Serial edits to an antibody Fv against the HemN C-terminal domain-containing protein from Oscillospiraceae

Target, HemN C-terminal domain-containing protein: MSLTMLEEKTCSVFDIINSYNGITIEELIDNLNSKYADSFFFNAHVTLDDLIETNVLIGRLKIDNGCIFITERGKQYLNTLK
Starting antibody Fv, heavy and light variable domains, each numbered sequentially: VH: QVQLQESGPGLVKPSETLSLTCTVSGGSIRRRFSYLGWIRQPPGKGLEWIGSIYYDGSTDYNPSLKSRVTISVDTSKNQFSLKMNSMTAADTAVYYCARLFIVPSDTKPGIFYVIVAYWGQGTLVTVSS VL: QSALTQPPSVSGAPGQRVAISCTGSSANIGDGNGVHWYQQLPRTAPKLLIYGNSGRASGVPDRFSGSQSGTSASLVITGLQPEDEADYFCQSWDSSLNALVFGTGTKVTVL

All structures and all binding effects described here were computed; none was measured.

The first mutant was built on the starting design, which served as the first parent (the best design so far), and carried heavy R31S + S58A. Arg31, in CDR-H1, only grazed target Thr47 and Asp49, and Ser58, in CDR-H2, had a similarly slight contact with target His45. For R31S + S58A, binding was predicted to hold steady versus the parent, which was kept. Heavy Ser31 gained a hydrogen bond to target Asp50, while Ala58 had no lasting contact. Elsewhere, heavy Arg99 lost its salt bridge with target Glu53. The new hydrogen bond and the lost salt bridge may roughly have cancelled out.

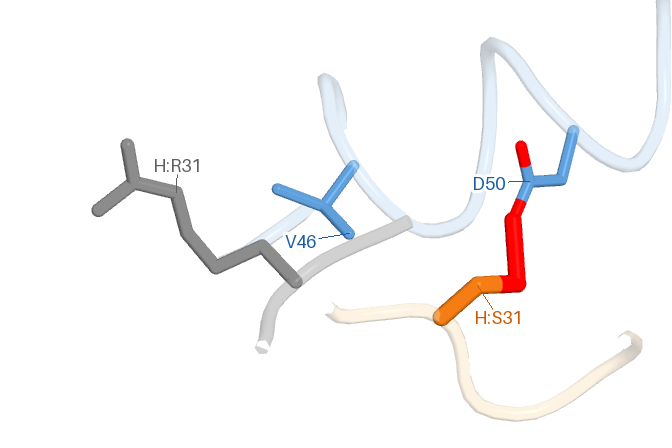
Close-up of heavy R31S, with the old binder laid onto the new pose, the old side chain in gray, the new one in orange and target Val46 and Asp50 in blue. The close-ups each come from a single predicted structure, whose polar contacts are dashed; the text goes by what most predictions agree on, which may be fewer bonds.

The next mutant carried heavy S105R. Ser105 sits in CDR-H3, where it lay at the edge of target Arg60 and Tyr77 with little contact. The binder was changed by S105R, and the predicted consequence was impaired binding, so the parent stayed. Heavy Arg105 made no more of the same two neighbors than serine had, and heavy Phe112 lost its packing against target Glu7. A likely reason is charge: the edit placed a positive side chain near the positive target Arg60.

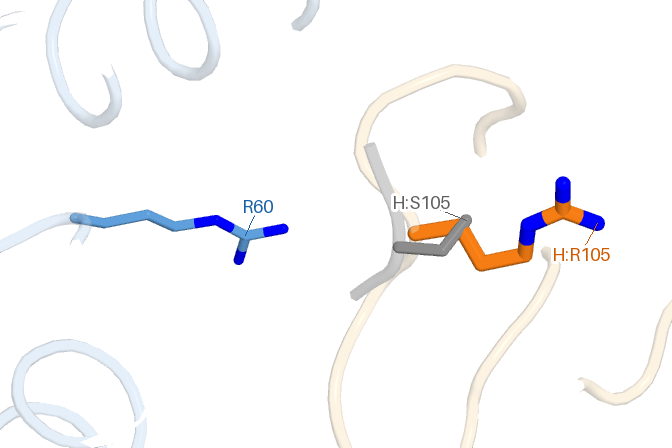
Close-up of heavy S105R near target Arg60.

Two CDR-H3 edits were then combined on the same parent, heavy D106E + Y118S. Asp106 formed salt bridges with target Arg60 and Arg73, and Tyr118 hydrogen-bonded to target Glu53. Under D106E + Y118S, the computed affinity of the binder moved downward, and the parent was retained. Heavy Glu106 kept its salt bridge with Arg60 and packed against it, but no longer paired with Arg73. Heavy Ser118 had no lasting contact, and heavy Val103 lost its packing against target Ile58. The lost polar contacts probably contributed, though the pair cannot be separated.

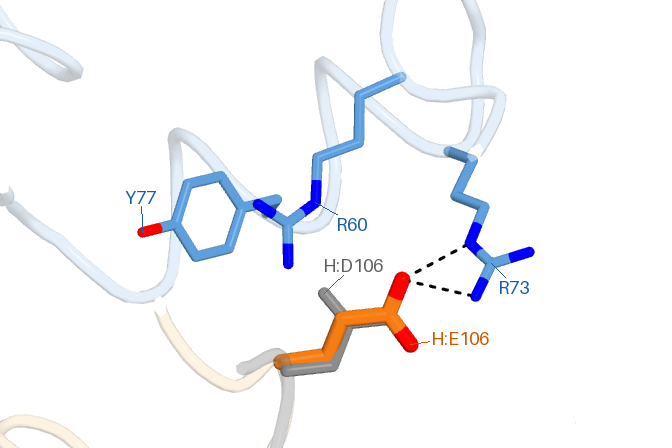
Close-up of heavy D106E with target Arg60, Arg73 and Tyr77.

Heavy S34I came next, in CDR-H1. The Ser34 side chain hydrogen-bonded to target Asp50 and to the backbone of target His45 and Thr47, and it also packed against Asp50. For S34I, binding was predicted to deteriorate versus the parent, which remained in place. Heavy Ile34 kept only a faint contact with Asp50, although heavy Phe33 newly packed against target Val46. Isoleucine's side chain cannot hydrogen-bond, which probably explains much of the loss beside a charged aspartate.

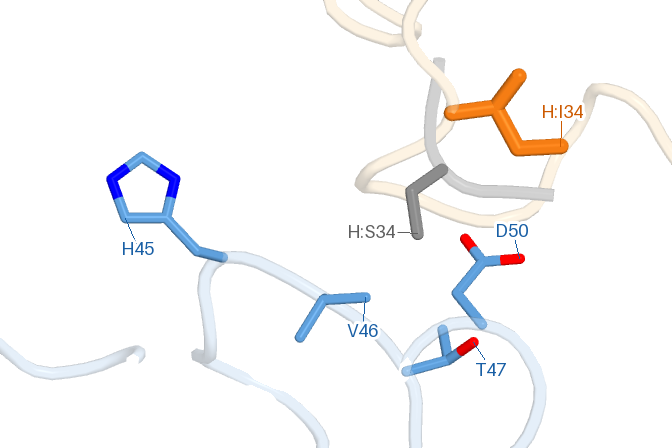
Close-up of heavy S34I with target His45, Val46, Thr47 and Asp50.

The following mutant joined heavy S34M + D106E, again on the unchanged parent. It altered both the serine that hydrogen-bonded to target Asp50 and the aspartate that bridged target Arg60 and Arg73. The binder was changed by S34M + D106E, and what followed in the prediction was weaker binding; the parent stood. The modelled complex was too uncertain for new contacts to be assigned to either residue. Methionine, like isoleucine, offers Asp50 no hydrogen bond, which may have hurt, but the share of each edit is unknown.

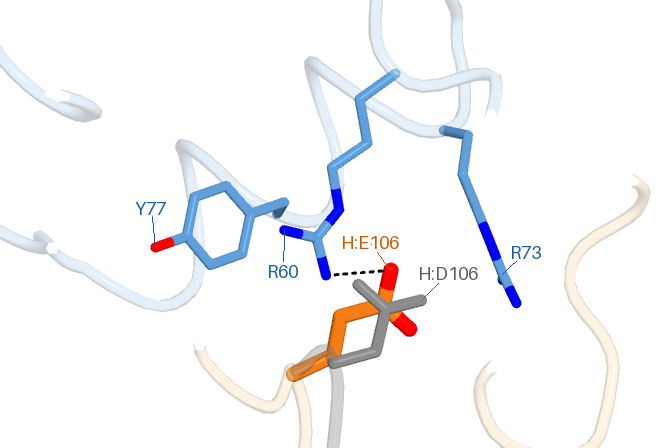
Close-up of heavy D106E, from the mutant S34M + D106E, with target Arg60, Arg73 and Tyr77.

Heavy I102V trimmed a CDR-H3 side chain that touched target Leu6 and Thr54 only lightly. Under I102V, the predicted affinity of the binder did not move, and the parent was kept. Heavy Val102 retained a light contact with Leu6 and lost the one with Thr54. Since valine is also hydrophobic and only slightly smaller, little change is unsurprising at so sparse a contact.

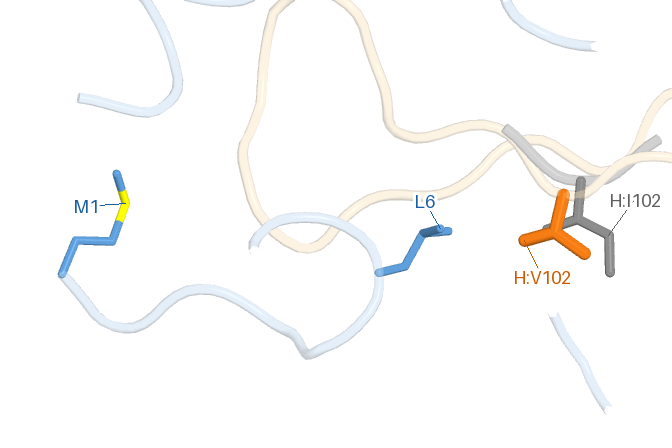
Close-up of heavy I102V with target Met1 and Leu6.

Heavy F101W enlarged an aromatic residue in CDR-H3. Phe101 packed against target Glu53, Thr54 and Leu57. For F101W, binding was predicted to deteriorate versus the parent, which was retained. The model gave no reliable placement from which to read the new contacts. Tryptophan is aromatic too but bulkier, so a poor fit in the space that phenylalanine occupied is a reasonable inference.

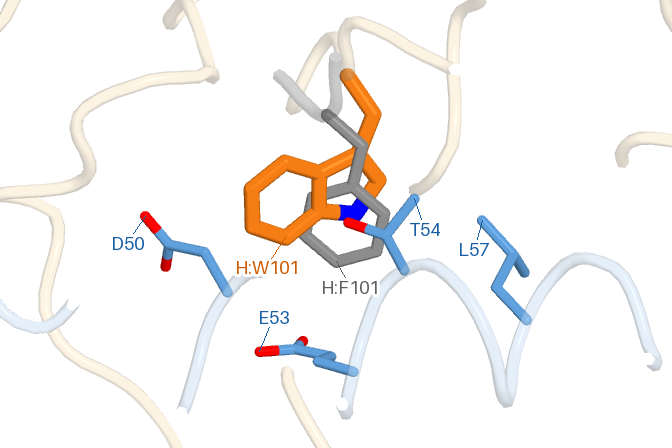
Close-up of heavy F101W with target Asp50, Glu53, Thr54 and Leu57.

Heavy G110V added a side chain to a CDR-H3 glycine. Gly110 hydrogen-bonded through its backbone to target Glu7. The binder was changed by G110V, and the expected result for binding was impairment; the parent did not change. Here too the predicted pose was not dependable enough to list contacts for Val110. The added bulk may have disturbed the close backbone approach to Glu7.

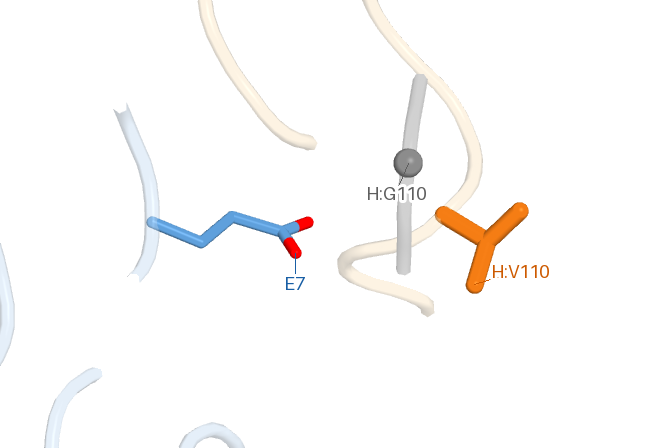
Close-up of heavy G110V near target Glu7.

Position 102 was edited again, this time as heavy I102P. In the parent, Ile102 still had only its light contacts with target Leu6 and Thr54. Under I102P, the computed affinity of the binder stayed where it was, and so did the parent. Heavy Pro102 packed against Leu6, while the neighboring heavy Phe101 gained packing against target Asp50 and lost it against target Leu57. These small exchanges may have offset one another.

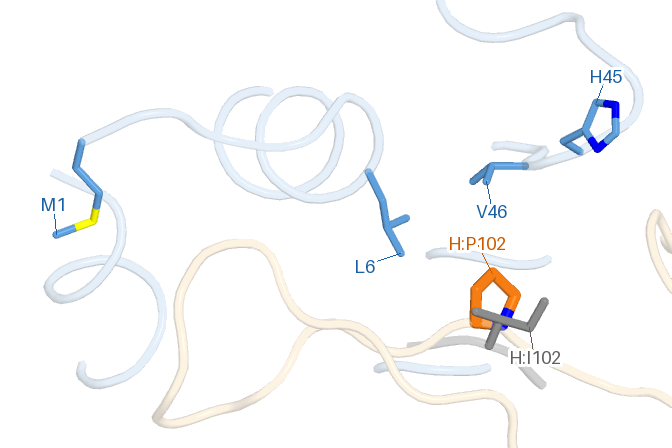
Close-up of heavy I102P with target Met1, Leu6, His45 and Val46.

Heavy R31G returned to the CDR-H1 arginine that grazed target Thr47 and Asp49, now as a single edit. For R31G, binding was predicted to improve over the parent, and this mutant became the new parent. Heavy Gly31 made no lasting contact with the target. The contacts therefore do not explain the gain; they show only that the arginine had little to lose there.

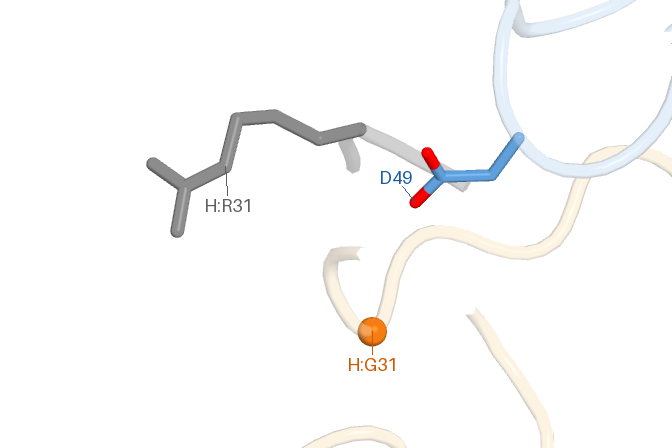
Close-up of heavy R31G, with the old binder laid onto the new pose, near target Asp49.

On the R31G parent, heavy S34H + P104T were introduced together. Ser34 now hydrogen-bonded to target Asp50. Pro104, in CDR-H3, packed against target Leu6 and Tyr77 and hydrogen-bonded through its backbone to target Arg60. The binder was changed by S34H + P104T, and the predicted consequence was enhanced binding, making this mutant the parent from here on. Heavy His34 kept the hydrogen bond to Asp50 and added packing against it. Heavy Thr104 kept all of proline's contacts and added hydrogen bonds to Arg60 and Tyr77. The extra polar contacts plausibly helped, but neither edit can be credited alone.

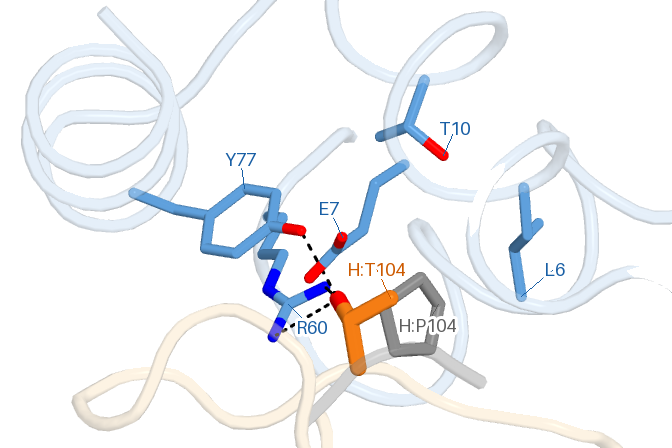
Close-up of heavy P104T with target Leu6, Glu7, Thr10, Arg60 and Tyr77.

Light A57P moved attention to CDR-L2, where Ala57 lay lightly against target Leu57 and Ile58. Under A57P, the predicted affinity of the binder did not shift, and the parent was kept. Light Pro57 had the same light contacts. Around it, light Ser58 gained hydrogen bonds to the backbone of target Val56 and Gly59, and heavy Asp106 gained a salt bridge with target Arg73, while heavy Phe112 lost its packing against target Leu6. Why these gains brought no predicted benefit is not clear from the contacts.

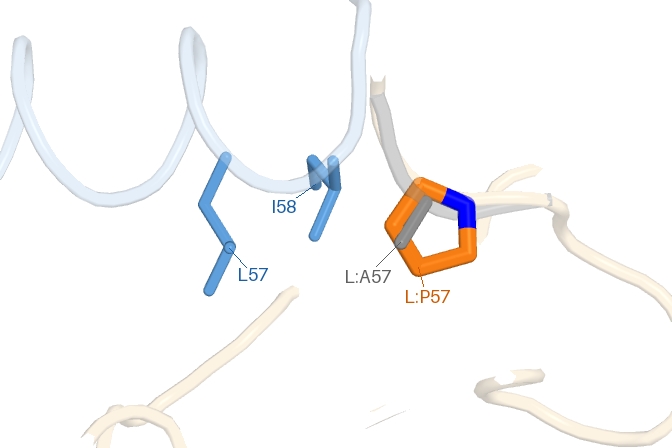
Close-up of light A57P with target Leu57 and Ile58.

Light N98S changed a CDR-L3 residue with no lasting contact to the target. For N98S, binding was predicted to hold steady versus the parent, which was retained. Light Ser98 was equally detached, and heavy Phe112 again lost its packing against target Leu6. A swap between two polar residues away from the target would be expected to matter little.

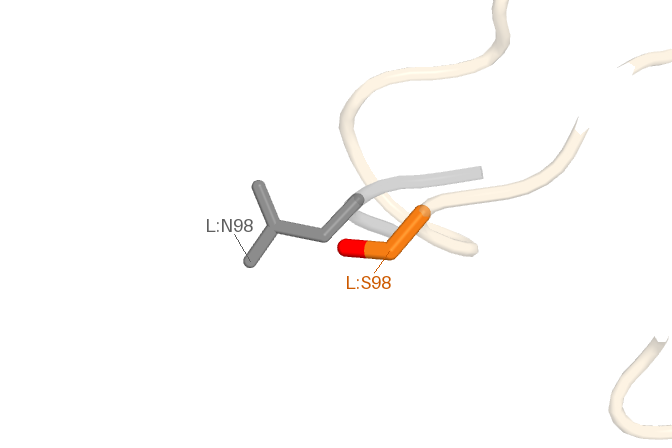
Close-up of light N98S, with no target residue close enough to be drawn.

Heavy F112Y edited that CDR-H3 phenylalanine directly; in the parent it packed against target Leu6. The binder was changed by F112Y, with no net effect on predicted binding, and the parent stayed. Heavy Tyr112 held no lasting contact with the target. The packing against Leu6 therefore seems to contribute little.

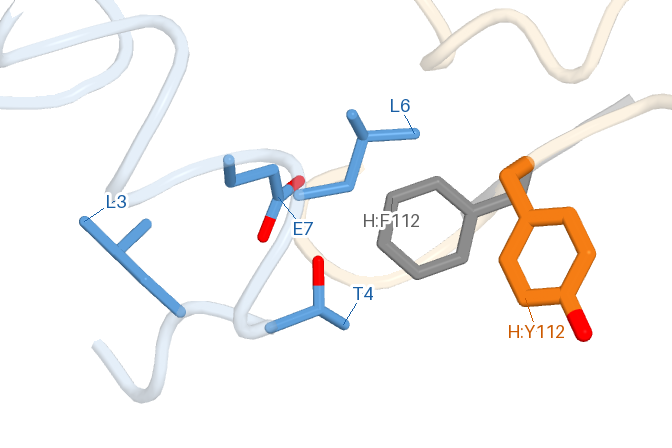
Close-up of heavy F112Y with target Leu3, Thr4, Leu6 and Glu7.

The last mutant carried heavy Y35I, at a CDR-H1 position without lasting target contact. Under Y35I, the computed affinity of the binder did not move, and the parent was unchanged. Heavy Ile35 also made no lasting contact, though heavy Phe33 lost its packing against target Leu51. That loss was evidently tolerated in the prediction.

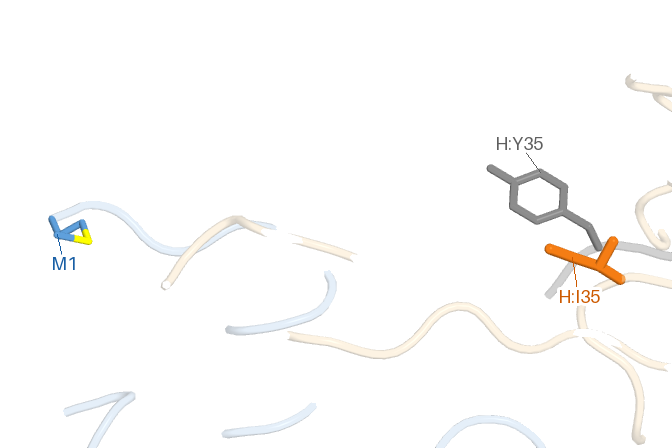
Close-up of heavy Y35I near target Met1.

The overall best was thus the mutant combining heavy R31G + S34H + P104T with the original light chain. It was predicted to bind far better than the starting design, with moderate confidence in its modelled interface.

Final design, heavy and light variable domains: VH: QVQLQESGPGLVKPSETLSLTCTVSGGSIRGRFHYLGWIRQPPGKGLEWIGSIYYDGSTDYNPSLKSRVTISVDTSKNQFSLKMNSMTAADTAVYYCARLFIVTSDTKPGIFYVIVAYWGQGTLVTVSS VL: QSALTQPPSVSGAPGQRVAISCTGSSANIGDGNGVHWYQQLPRTAPKLLIYGNSGRASGVPDRFSGSQSGTSASLVITGLQPEDEADYFCQSWDSSLNALVFGTGTKVTVL

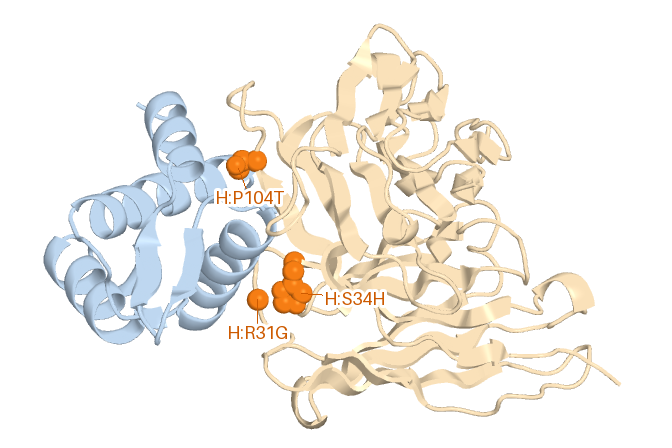
The whole final complex, with the target in pale blue, the binder in pale orange and the side chains that differ from the start as orange spheres.

For this target, the predictions favor a heavy chain that matches side chains to three kinds of surface. Target Asp50 and Glu53 form an acidic patch, met by heavy Arg99, which was never edited itself. Heavy position 34, also facing Asp50, favors a side chain that can hydrogen-bond: histidine was in an improved mutant, though alongside P104T, while isoleucine alone and methionine alongside D106E went with weaker predicted binding. Near the basic target Arg60 and Arg73, an acidic residue at heavy 106 suits the charge. Aspartate looks the safer choice, but glutamate was tried only in combinations. Threonine at heavy 104 can add hydrogen bonds to Arg60 and Tyr77, with its separate value untested, and a positive charge at heavy 105 is best avoided. The hydrophobic part of the site, around target Leu57 and Ile58, is covered by heavy Phe101 and Val103 and by light Leu48 and Tyr51. At 101, phenylalanine is favored over the larger tryptophan. Heavy 110 should remain glycine rather than take on valine's bulk. Heavy 31 does not need arginine: glycine was favored there, and serine, tried with S58A, was neutral. Heavy 35, 102 and 112 and light 57 and 98 tolerated the edits tried, so the predictions give little reason to expect large gains from similar changes there.